The target is a flavodoxin-like domain-containing protein from Bacillota.

Target sequence: MKDAVLYYSIGGHCAKIAKSIAEKSGAELIEIQPVHKWTGWKAYPICGYQASLGRRVKLRKIDADLRSFDRLVVVSPIHAGRVAAAVRSFLFENRSHYSDVKLVLCHGDQTNTYESAKIRLEKELMFTFSEFESFAD

Starting nanobody, numbered sequentially along the chain: QVQLQESGGGLVQAGGSLRLSCAASGTTGSNYFEGWYRQAPGKEREFVATIFRNGETDYADSVKGRFTISRDNAKNTVYLQMNSLKPEDTAVYYCAVIIVGYDLRFYWGQGTQVTVSS

Predicted complex (target, then binder):
């Protein structure tokens, strides 16, 4: 009935995929915004560091009522072999506010779907994604 | 394949100085960033310093004014000059390289021990 697409992107690749999904489905498009000192290309070092250690990050408030959506589509780049820290943090912070989530990963490795990153995150959240899609560009 | 080798650690008296080096290979032609991180016993690994492609630098608050990151492009080596060392700086220091593409690939060095005695 009512869906939302939530995404994080530094270089714009995941943003493009998220926007396409939202347009095709009529879903509300919501950007996940970490609170950190650096933006744009200067965010790469801290994002890599945080992801490599499995860290969480503080997020800007999302004004949408997540419980009002029937389904979330969460779009994330791969950072250091993991789902991006901003996306992981979103899912941890809002664990009680969703029940049906599709995970979409964006990356550049034609040989790896990063299903292992999905499985790792599912274990950490104690939650199973209803669908999984992996885009290698 | 990216390979990182740290050196320059050791034992030093409080107030002393050390210079750490990190030689990198396998980064030619890549869009990448270097940084230094450290891990004290029983603590999580933490950010120390990074240097950006344009020469800008950033530091953890705990080391600002005492530590300086720098880069020698000809040697593909990044340095951490550590001055006014305190016992609290005792840790294993890790060099890291982040290679940027559609995904981020992150590589840690093996680490070098720095021990600051009081």
């Amino acid at each position: 009935m009512k869906d939302a697409v939530l995404y994080y992107s530094i270089g714009g690749h995941c943003a493009k995929i998220a926007k396409s999904i939202a347009e095709k489905s009529g879903a509300e498009l919501i950007e996940i915004q970490p609170v950190h000192k650096w933006t744009g290309w200067k965010a790469y070092p801290i994002c890599g560091y945080q992801a490599s250690l499995g860290r969480r990050v503080k997020l800007r408030k999302i004004d949408a009522d997540l419980r009002s959506f029937d389904r979330l589509v969460v779009v994330s780049p791969i950072h250091a072999g993991r789902v991006a820290a901003a996306v992981r943090s979103f899912l941890f912070e809002n664990r009680s506010h969703y029940s049906d989530v599709k995970l979409v990963l964006c990356h550049g490795d034609q040989t790896n779907t990063y299903e292992s990153a999905k499985i790792r995150l599912e274990k950490e959240l104690m939650f199973t994604f209803s669908e999984f899609e992996s885009f290698a560009d | 394949q990216v390979q990182l080798q740290e050196s320059g650690g050791g034992l030093v008296q409080a107030g002393g100085s050390l210079r750490l080096s990190c030689a990198a290979s396998g980064t030619t032609g890549s869009n990448y960033f270097e940084g230094w991180y450290r891990q004290a016993p029983g603590k999580e690994r933490e950010f120390v310093a990074t240097i950006f492609r344009n020469g800008e630098t950033d530091y953890a608050d705990s080391v600002k004014g005492r530590f300086t990151i720098s880069r020698d492009n000809a040697k593909n080596t990044v340095y951490l000059q550590m001055n006014s060392l305190k016992p609290e700086d005792t840790a294993v220091y890790y060099c890291a390289v982040i290679i940027v593409g559609y995904d981020l690939r992150f590589y840690w060095g093996q680490g070098t021990q720095v021990t600051v005695s009081s």

All structures and binding outcomes here were computed, not measured.

The first mutant carried Phe33→Trp in the binder's CDR1, where the phenylalanine lay against target Trp41, Tyr44 and Pro45. Predicted binding fell far below that of the starting design, which remained the reference. The tryptophan missed Pro45, and binder Trp108 lost target Leu53, suggesting that the larger ring shifted the fit.

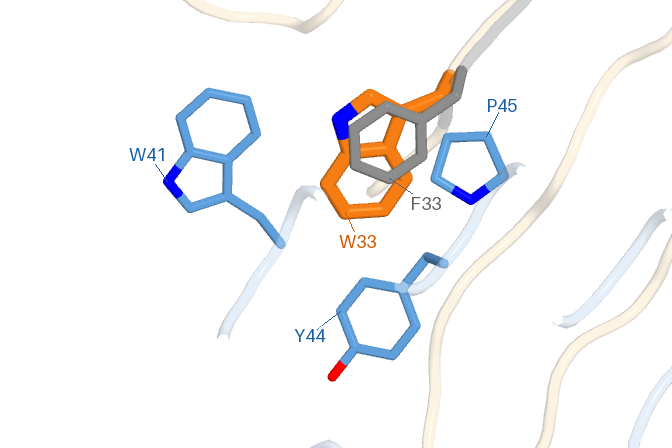
Phe33→Trp beside target Trp41, Tyr44 and Pro45, with the old side chain gray, the new one orange and target residues blue. Dashes in these pictures mark polar contacts in a single prediction; the discussion ignores those that don't recur across predictions.

Phe33→Met was then paired with Leu104→Asp in CDR3. The leucine touched target Tyr44, Cys47 and His79, and formed backbone hydrogen bonds with Ile78 and Ala80. The model indicated a greatly weakened interface and gave no reliable placement. Burying a charge at 104 may have been costly, but the two substitutions could not be separated.

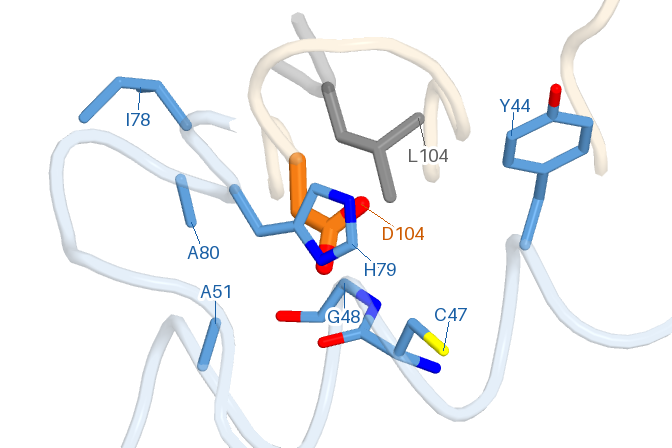
Leu104→Asp, overlaid on the earlier pose, near target Tyr44, Cys47, Ile78 and His79.

Next came Phe52→Pro in CDR2 and Asp103→Val in CDR3. Phe52 contacted target Trp38, Trp41, Lys42 and Pro45, while Asp103 met Ile78 and His107. This mutant was predicted to bind more weakly than the reference. Valine added target Tyr114, but proline retained only Trp41, and binder Glu56 lost its salt bridge to Lys42. The CDR2 losses may have outweighed the gains.

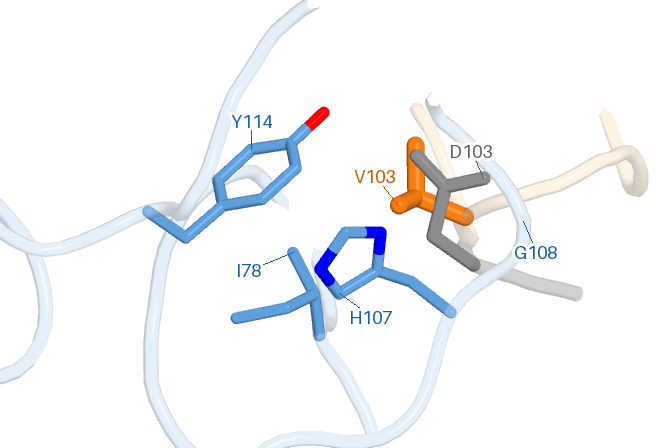
Asp103→Val with target Ile78, His107, Gly108 and Tyr114.

Tyr102→Arg changed a CDR3 residue resting on target His13, His107, Gly108 and Asp137. The mutant was expected to bind better and became the reference. Arginine kept the same partners, so the contacts alone did not explain the gain, though a positive charge near Asp137 may have helped.

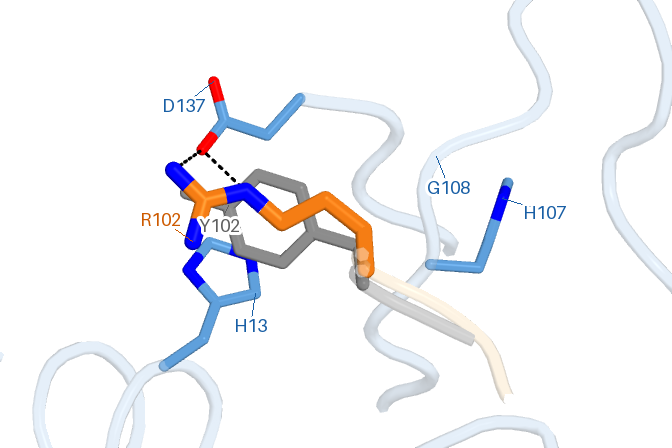
Tyr102→Arg among target His13, His107, Gly108 and Asp137.

Phe52→Pro was then tried alone, removing the ring that spanned target Trp38, Trp41, Lys42 and Pro45. The predicted effect was strongly unfavorable. Proline reached only Trp41, and binder Asn54, Glu56 and Asp58 lost contacts with Trp41, Lys42 and Lys37, respectively. In this setting, the ring apparently helped seat CDR2.

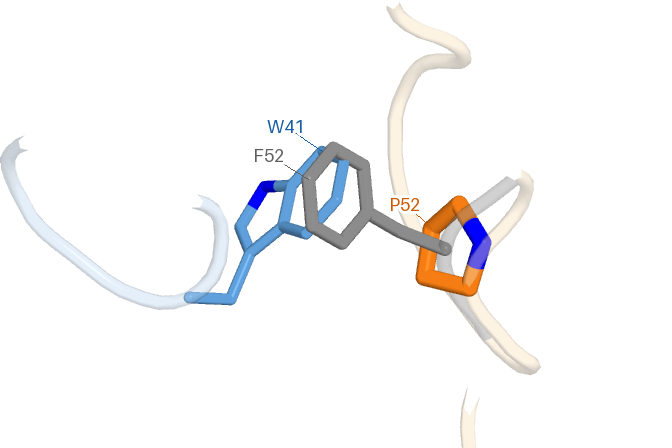
Phe52→Pro by target Trp41, with the old binder overlaid on the new pose.

Another mutant combined Phe52→Pro, at that same patch, with Val100→Ile in CDR3, where valine touched target Tyr44. Modelled engagement was greatly reduced relative to the reference. Isoleucine still met Tyr44, but the same CDR2 contacts disappeared, so its extra carbon evidently offered no rescue.

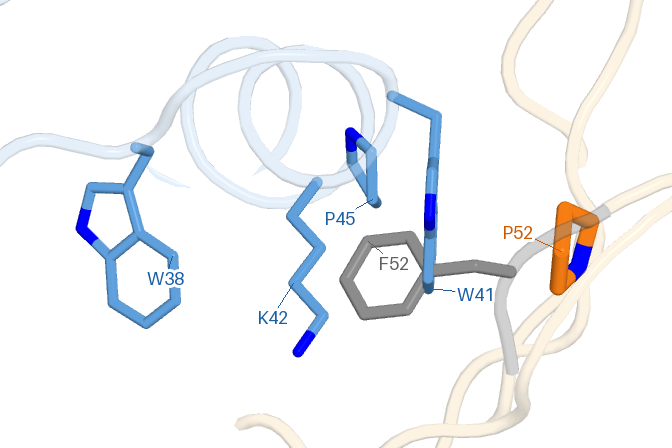
Phe52→Pro with target Trp38, Trp41, Lys42 and Pro45.

Val100→Trp put a large aromatic in place of the small side chain touching target Tyr44. Predicted binding dropped steeply, and the binder had no dependable pose. There was probably too little room for an indole ring.

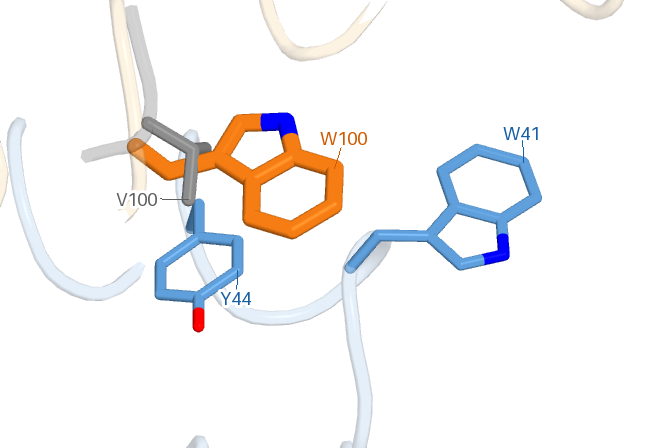
Val100→Trp beside target Trp41 and Tyr44.

Asp58→Thr altered a CDR2 residue that formed a salt bridge with target Lys37 and a hydrogen bond with Trp38. The model left the interface about as strong, and the reference stood. Threonine simply leaned on Trp38, and several binder contacts with Trp38 and Trp41 lapsed. New ones from framework Tyr37 and Phe47 may have compensated.

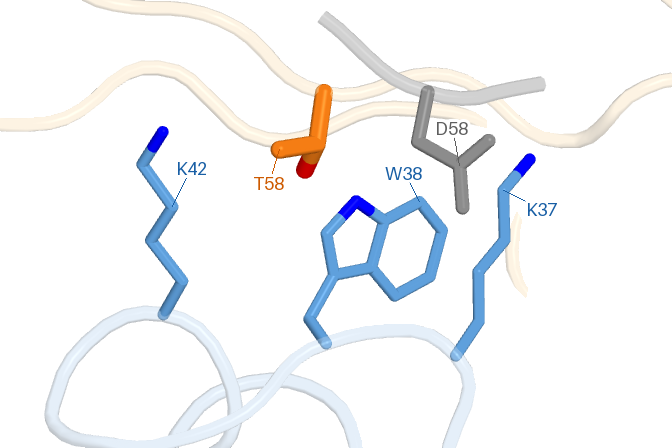
Asp58→Thr near target Lys37, Trp38 and Lys42.

Phe52→Val placed a short, branched side chain where the ring covered target Trp38, Trp41, Lys42 and Pro45. Against the reference, this mutant was predicted to bind far more weakly. Valine found no consistent partner, and the neighboring CDR2 contacts vanished as they had with proline. Hydrophobicity alone apparently could not replace the ring's reach.

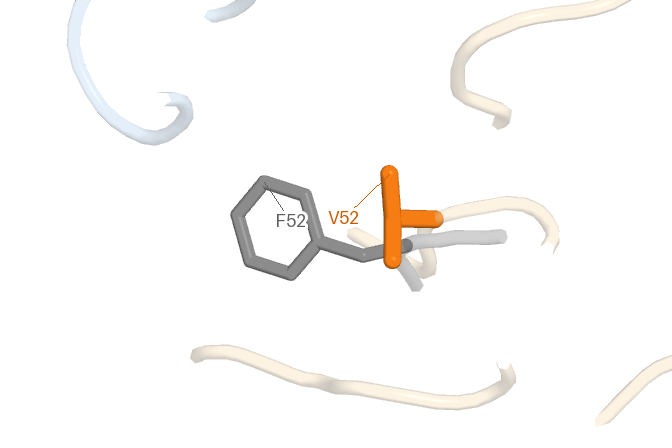
Phe52→Val, with the old binder overlaid on the new pose and no target residue close enough to draw.

Arg102→Pro and Leu104→Phe changed CDR3 together, the first by target His13, His107, Gly108 and Asp137, the second by Tyr44, Cys47 and His79. The mutant was expected to bind much worse, and its placement was uncertain. Proline might have distorted the loop, or phenylalanine might have crowded the leucine's site.

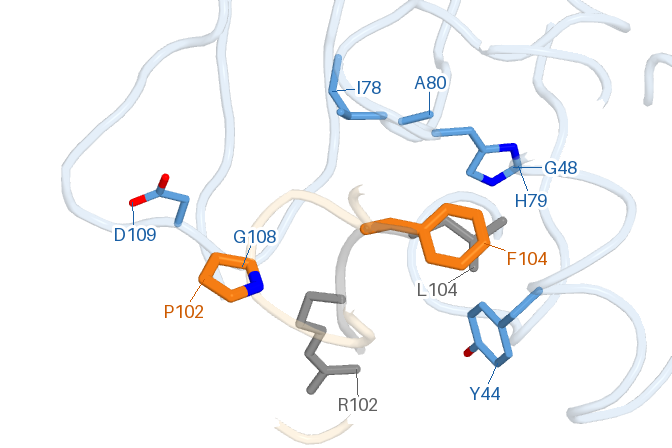
Arg102→Pro and Leu104→Phe near target Tyr44, Ile78, His79, Gly108 and Asp109.

Phe52→Pro, again at the patch around target Trp41, was next combined with Ile98→Thr in CDR3, where isoleucine touched target Pro45. The prediction was favorable, and this mutant became the reference. Threonine met both Tyr44 and Pro45. Proline again kept only Trp41, but binder Thr50 gained Trp41, Asp58 gained Lys42 and Phe47 gained Ile46. Since proline alone had fared badly on the same reference, Thr98 made the difference, perhaps because its smaller side chain let the binder settle differently. It was never tested without proline.

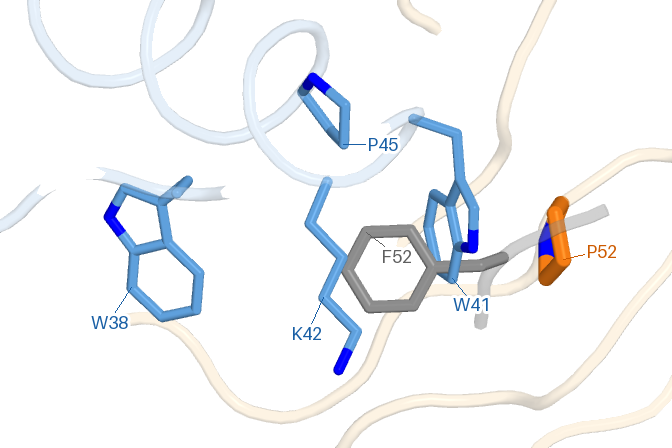
Phe52→Pro against target Trp38, Trp41, Lys42 and Pro45.

Leu104→Met replaced the residue nestled among target Tyr44, Cys47, Gly48 and His79. Computed engagement was reduced relative to the reference. Methionine preserved the backbone hydrogen bonds but lost Gly48, suggesting that branched leucine filled the site better than a flexible, unbranched chain.

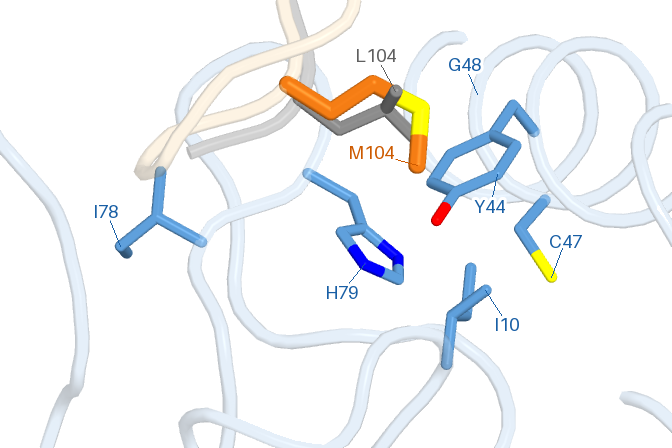
Leu104→Met with target Tyr44, Cys47, Gly48, Ile78 and His79.

Phe33→Val and Val100→Ile changed two residues touching target Tyr44, the former also touching Trp41 and Pro45. Predicted binding stayed about level, and neither substitution was kept. Val33 lost Tyr44, Ile100 retained it, and binder Thr50 picked up Pro45. An aromatic at 33 therefore seemed dispensable in this combination.

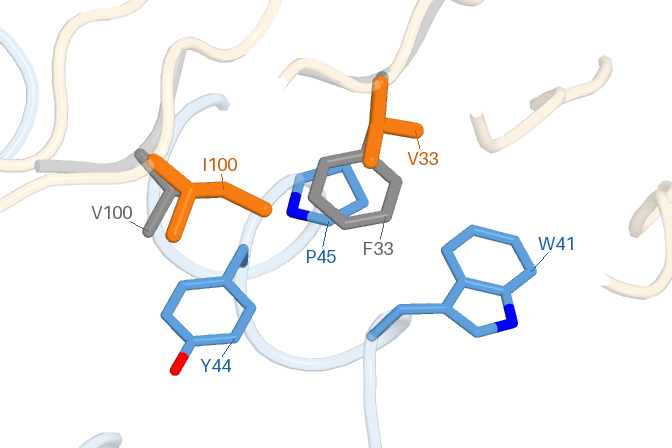
Phe33→Val and Val100→Ile beside target Trp41, Tyr44 and Pro45.

Arg102→Gly removed a side chain that contacted target His13, His107, Gly108 and Asp137, with the residue now also hydrogen-bonding to the Asp137 backbone. The model left the interface roughly as strong, and arginine stayed. Glycine only grazed Cys106, His107 and Gly108. Arginine's contacts thus seemed inessential here, and its earlier advantage may have come partly from removing tyrosine.

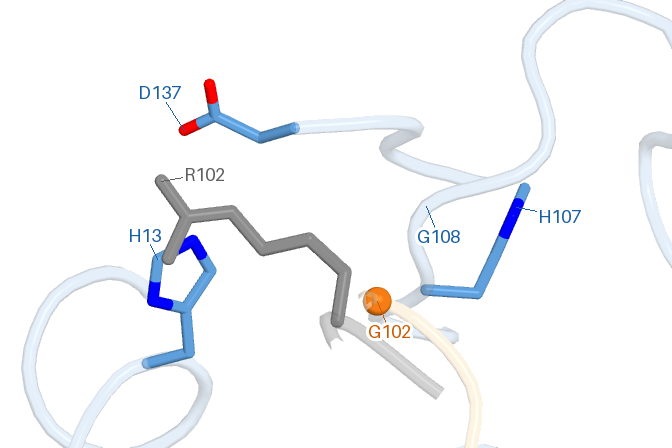
Arg102→Gly with target His13, His107, Gly108 and Asp137.

Glu56→Asp shortened a CDR2 residue that by now only brushed target Trp41. Mutant and reference were predicted to bind alike, so the reference was retained. Aspartate was just as peripheral, which probably explained the indifference.

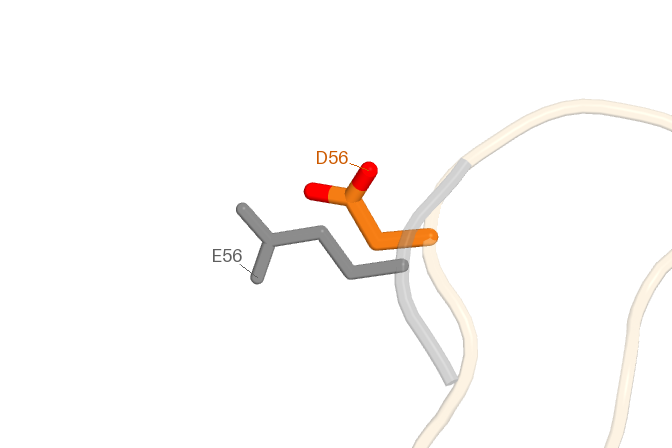
Glu56→Asp, with no target residue near enough to draw.

Pro52→Asp introduced a charge where proline rested on target Trp41. The mutant was expected to bind about as well and was not carried forward. Aspartate kept that contact, and binder Glu56 gained a hydrogen bond to Trp41, while Asp58 lost its salt bridge with Lys42. These changes may have cancelled out.

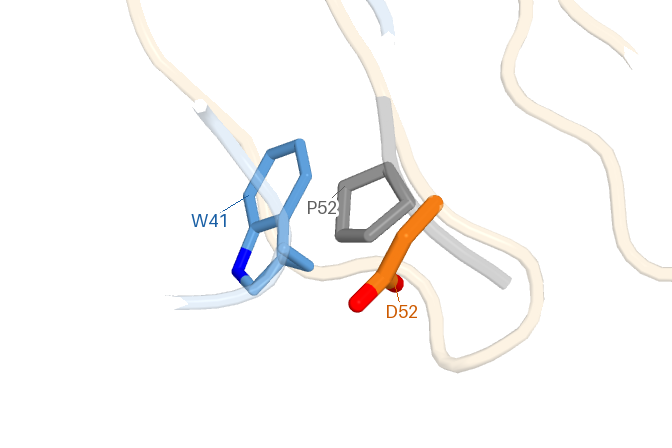
Pro52→Asp beside target Trp41.

Glu34→Met in CDR1, which lacked any consistent target contact, was paired with Glu56→Asp at the fringe of target Trp41. The predicted effect was neutral, leaving the reference in place. Neither new side chain engaged appreciably, and a salt bridge between binder Arg102 and target Asp137 appeared without evident benefit.

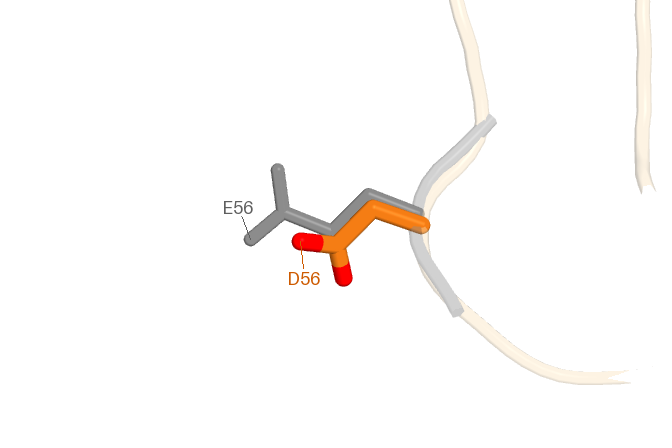
Glu56→Asp in the double mutant, with no target residue within drawing range.

The best design overall carried Phe52→Pro, Ile98→Thr and Tyr102→Arg. It had a confidently modelled interface and was predicted to bind far better than the starting nanobody.

Final sequence: QVQLQESGGGLVQAGGSLRLSCAASGTTGSNYFEGWYRQAPGKEREFVATIPRNGETDYADSVKGRFTISRDNAKNTVYLQMNSLKPEDTAVYYCAVTIVGRDLRFYWGQGTQVTVSS

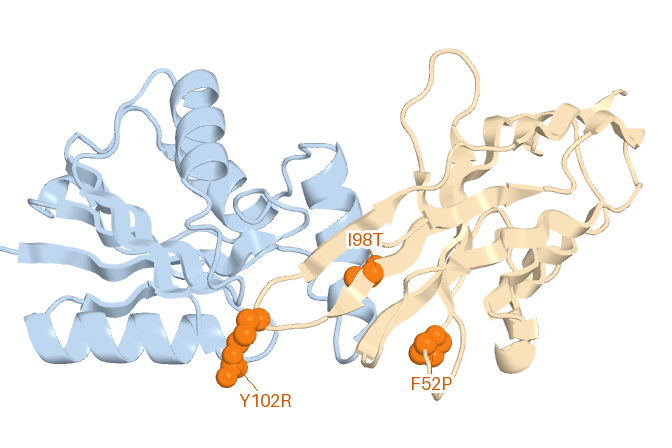
The final complex, with the target pale blue, the binder pale orange and the changed side chains as orange spheres.

For this target, the predictions favored a binder that covered the helical surface from Trp41 to Leu53 and reached the strand at Ile78 and His79 with CDR3. Leucine was preferred at binder position 104, where it fitted against target Tyr44, Cys47 and Gly48 while its backbone bonded to Ile78 and Ala80. Binder Tyr37, Phe47, Phe106 and Trp108 supplied aromatic packing around target Tyr49, and binder Glu44 paired with target Arg55, although none of these was varied.

Near target Trp41, Tyr44 and Pro45, the predictions favored phenylalanine at binder position 33 and valine at 100, with valine and isoleucine, respectively, tolerated together. Positions 52 and 98 were best considered jointly: phenylalanine was preferred at 52 alongside Ile98, but Pro52 with Thr98 did better, and aspartate could then replace the proline. At 102, arginine was favored over tyrosine, though glycine later did about as well as arginine. Positions 34, 56 and 58 accepted the changes tried. The predictions argued against tryptophan at 33 or 100, replacing Leu104, and shrinking Phe52 while Ile98 remained.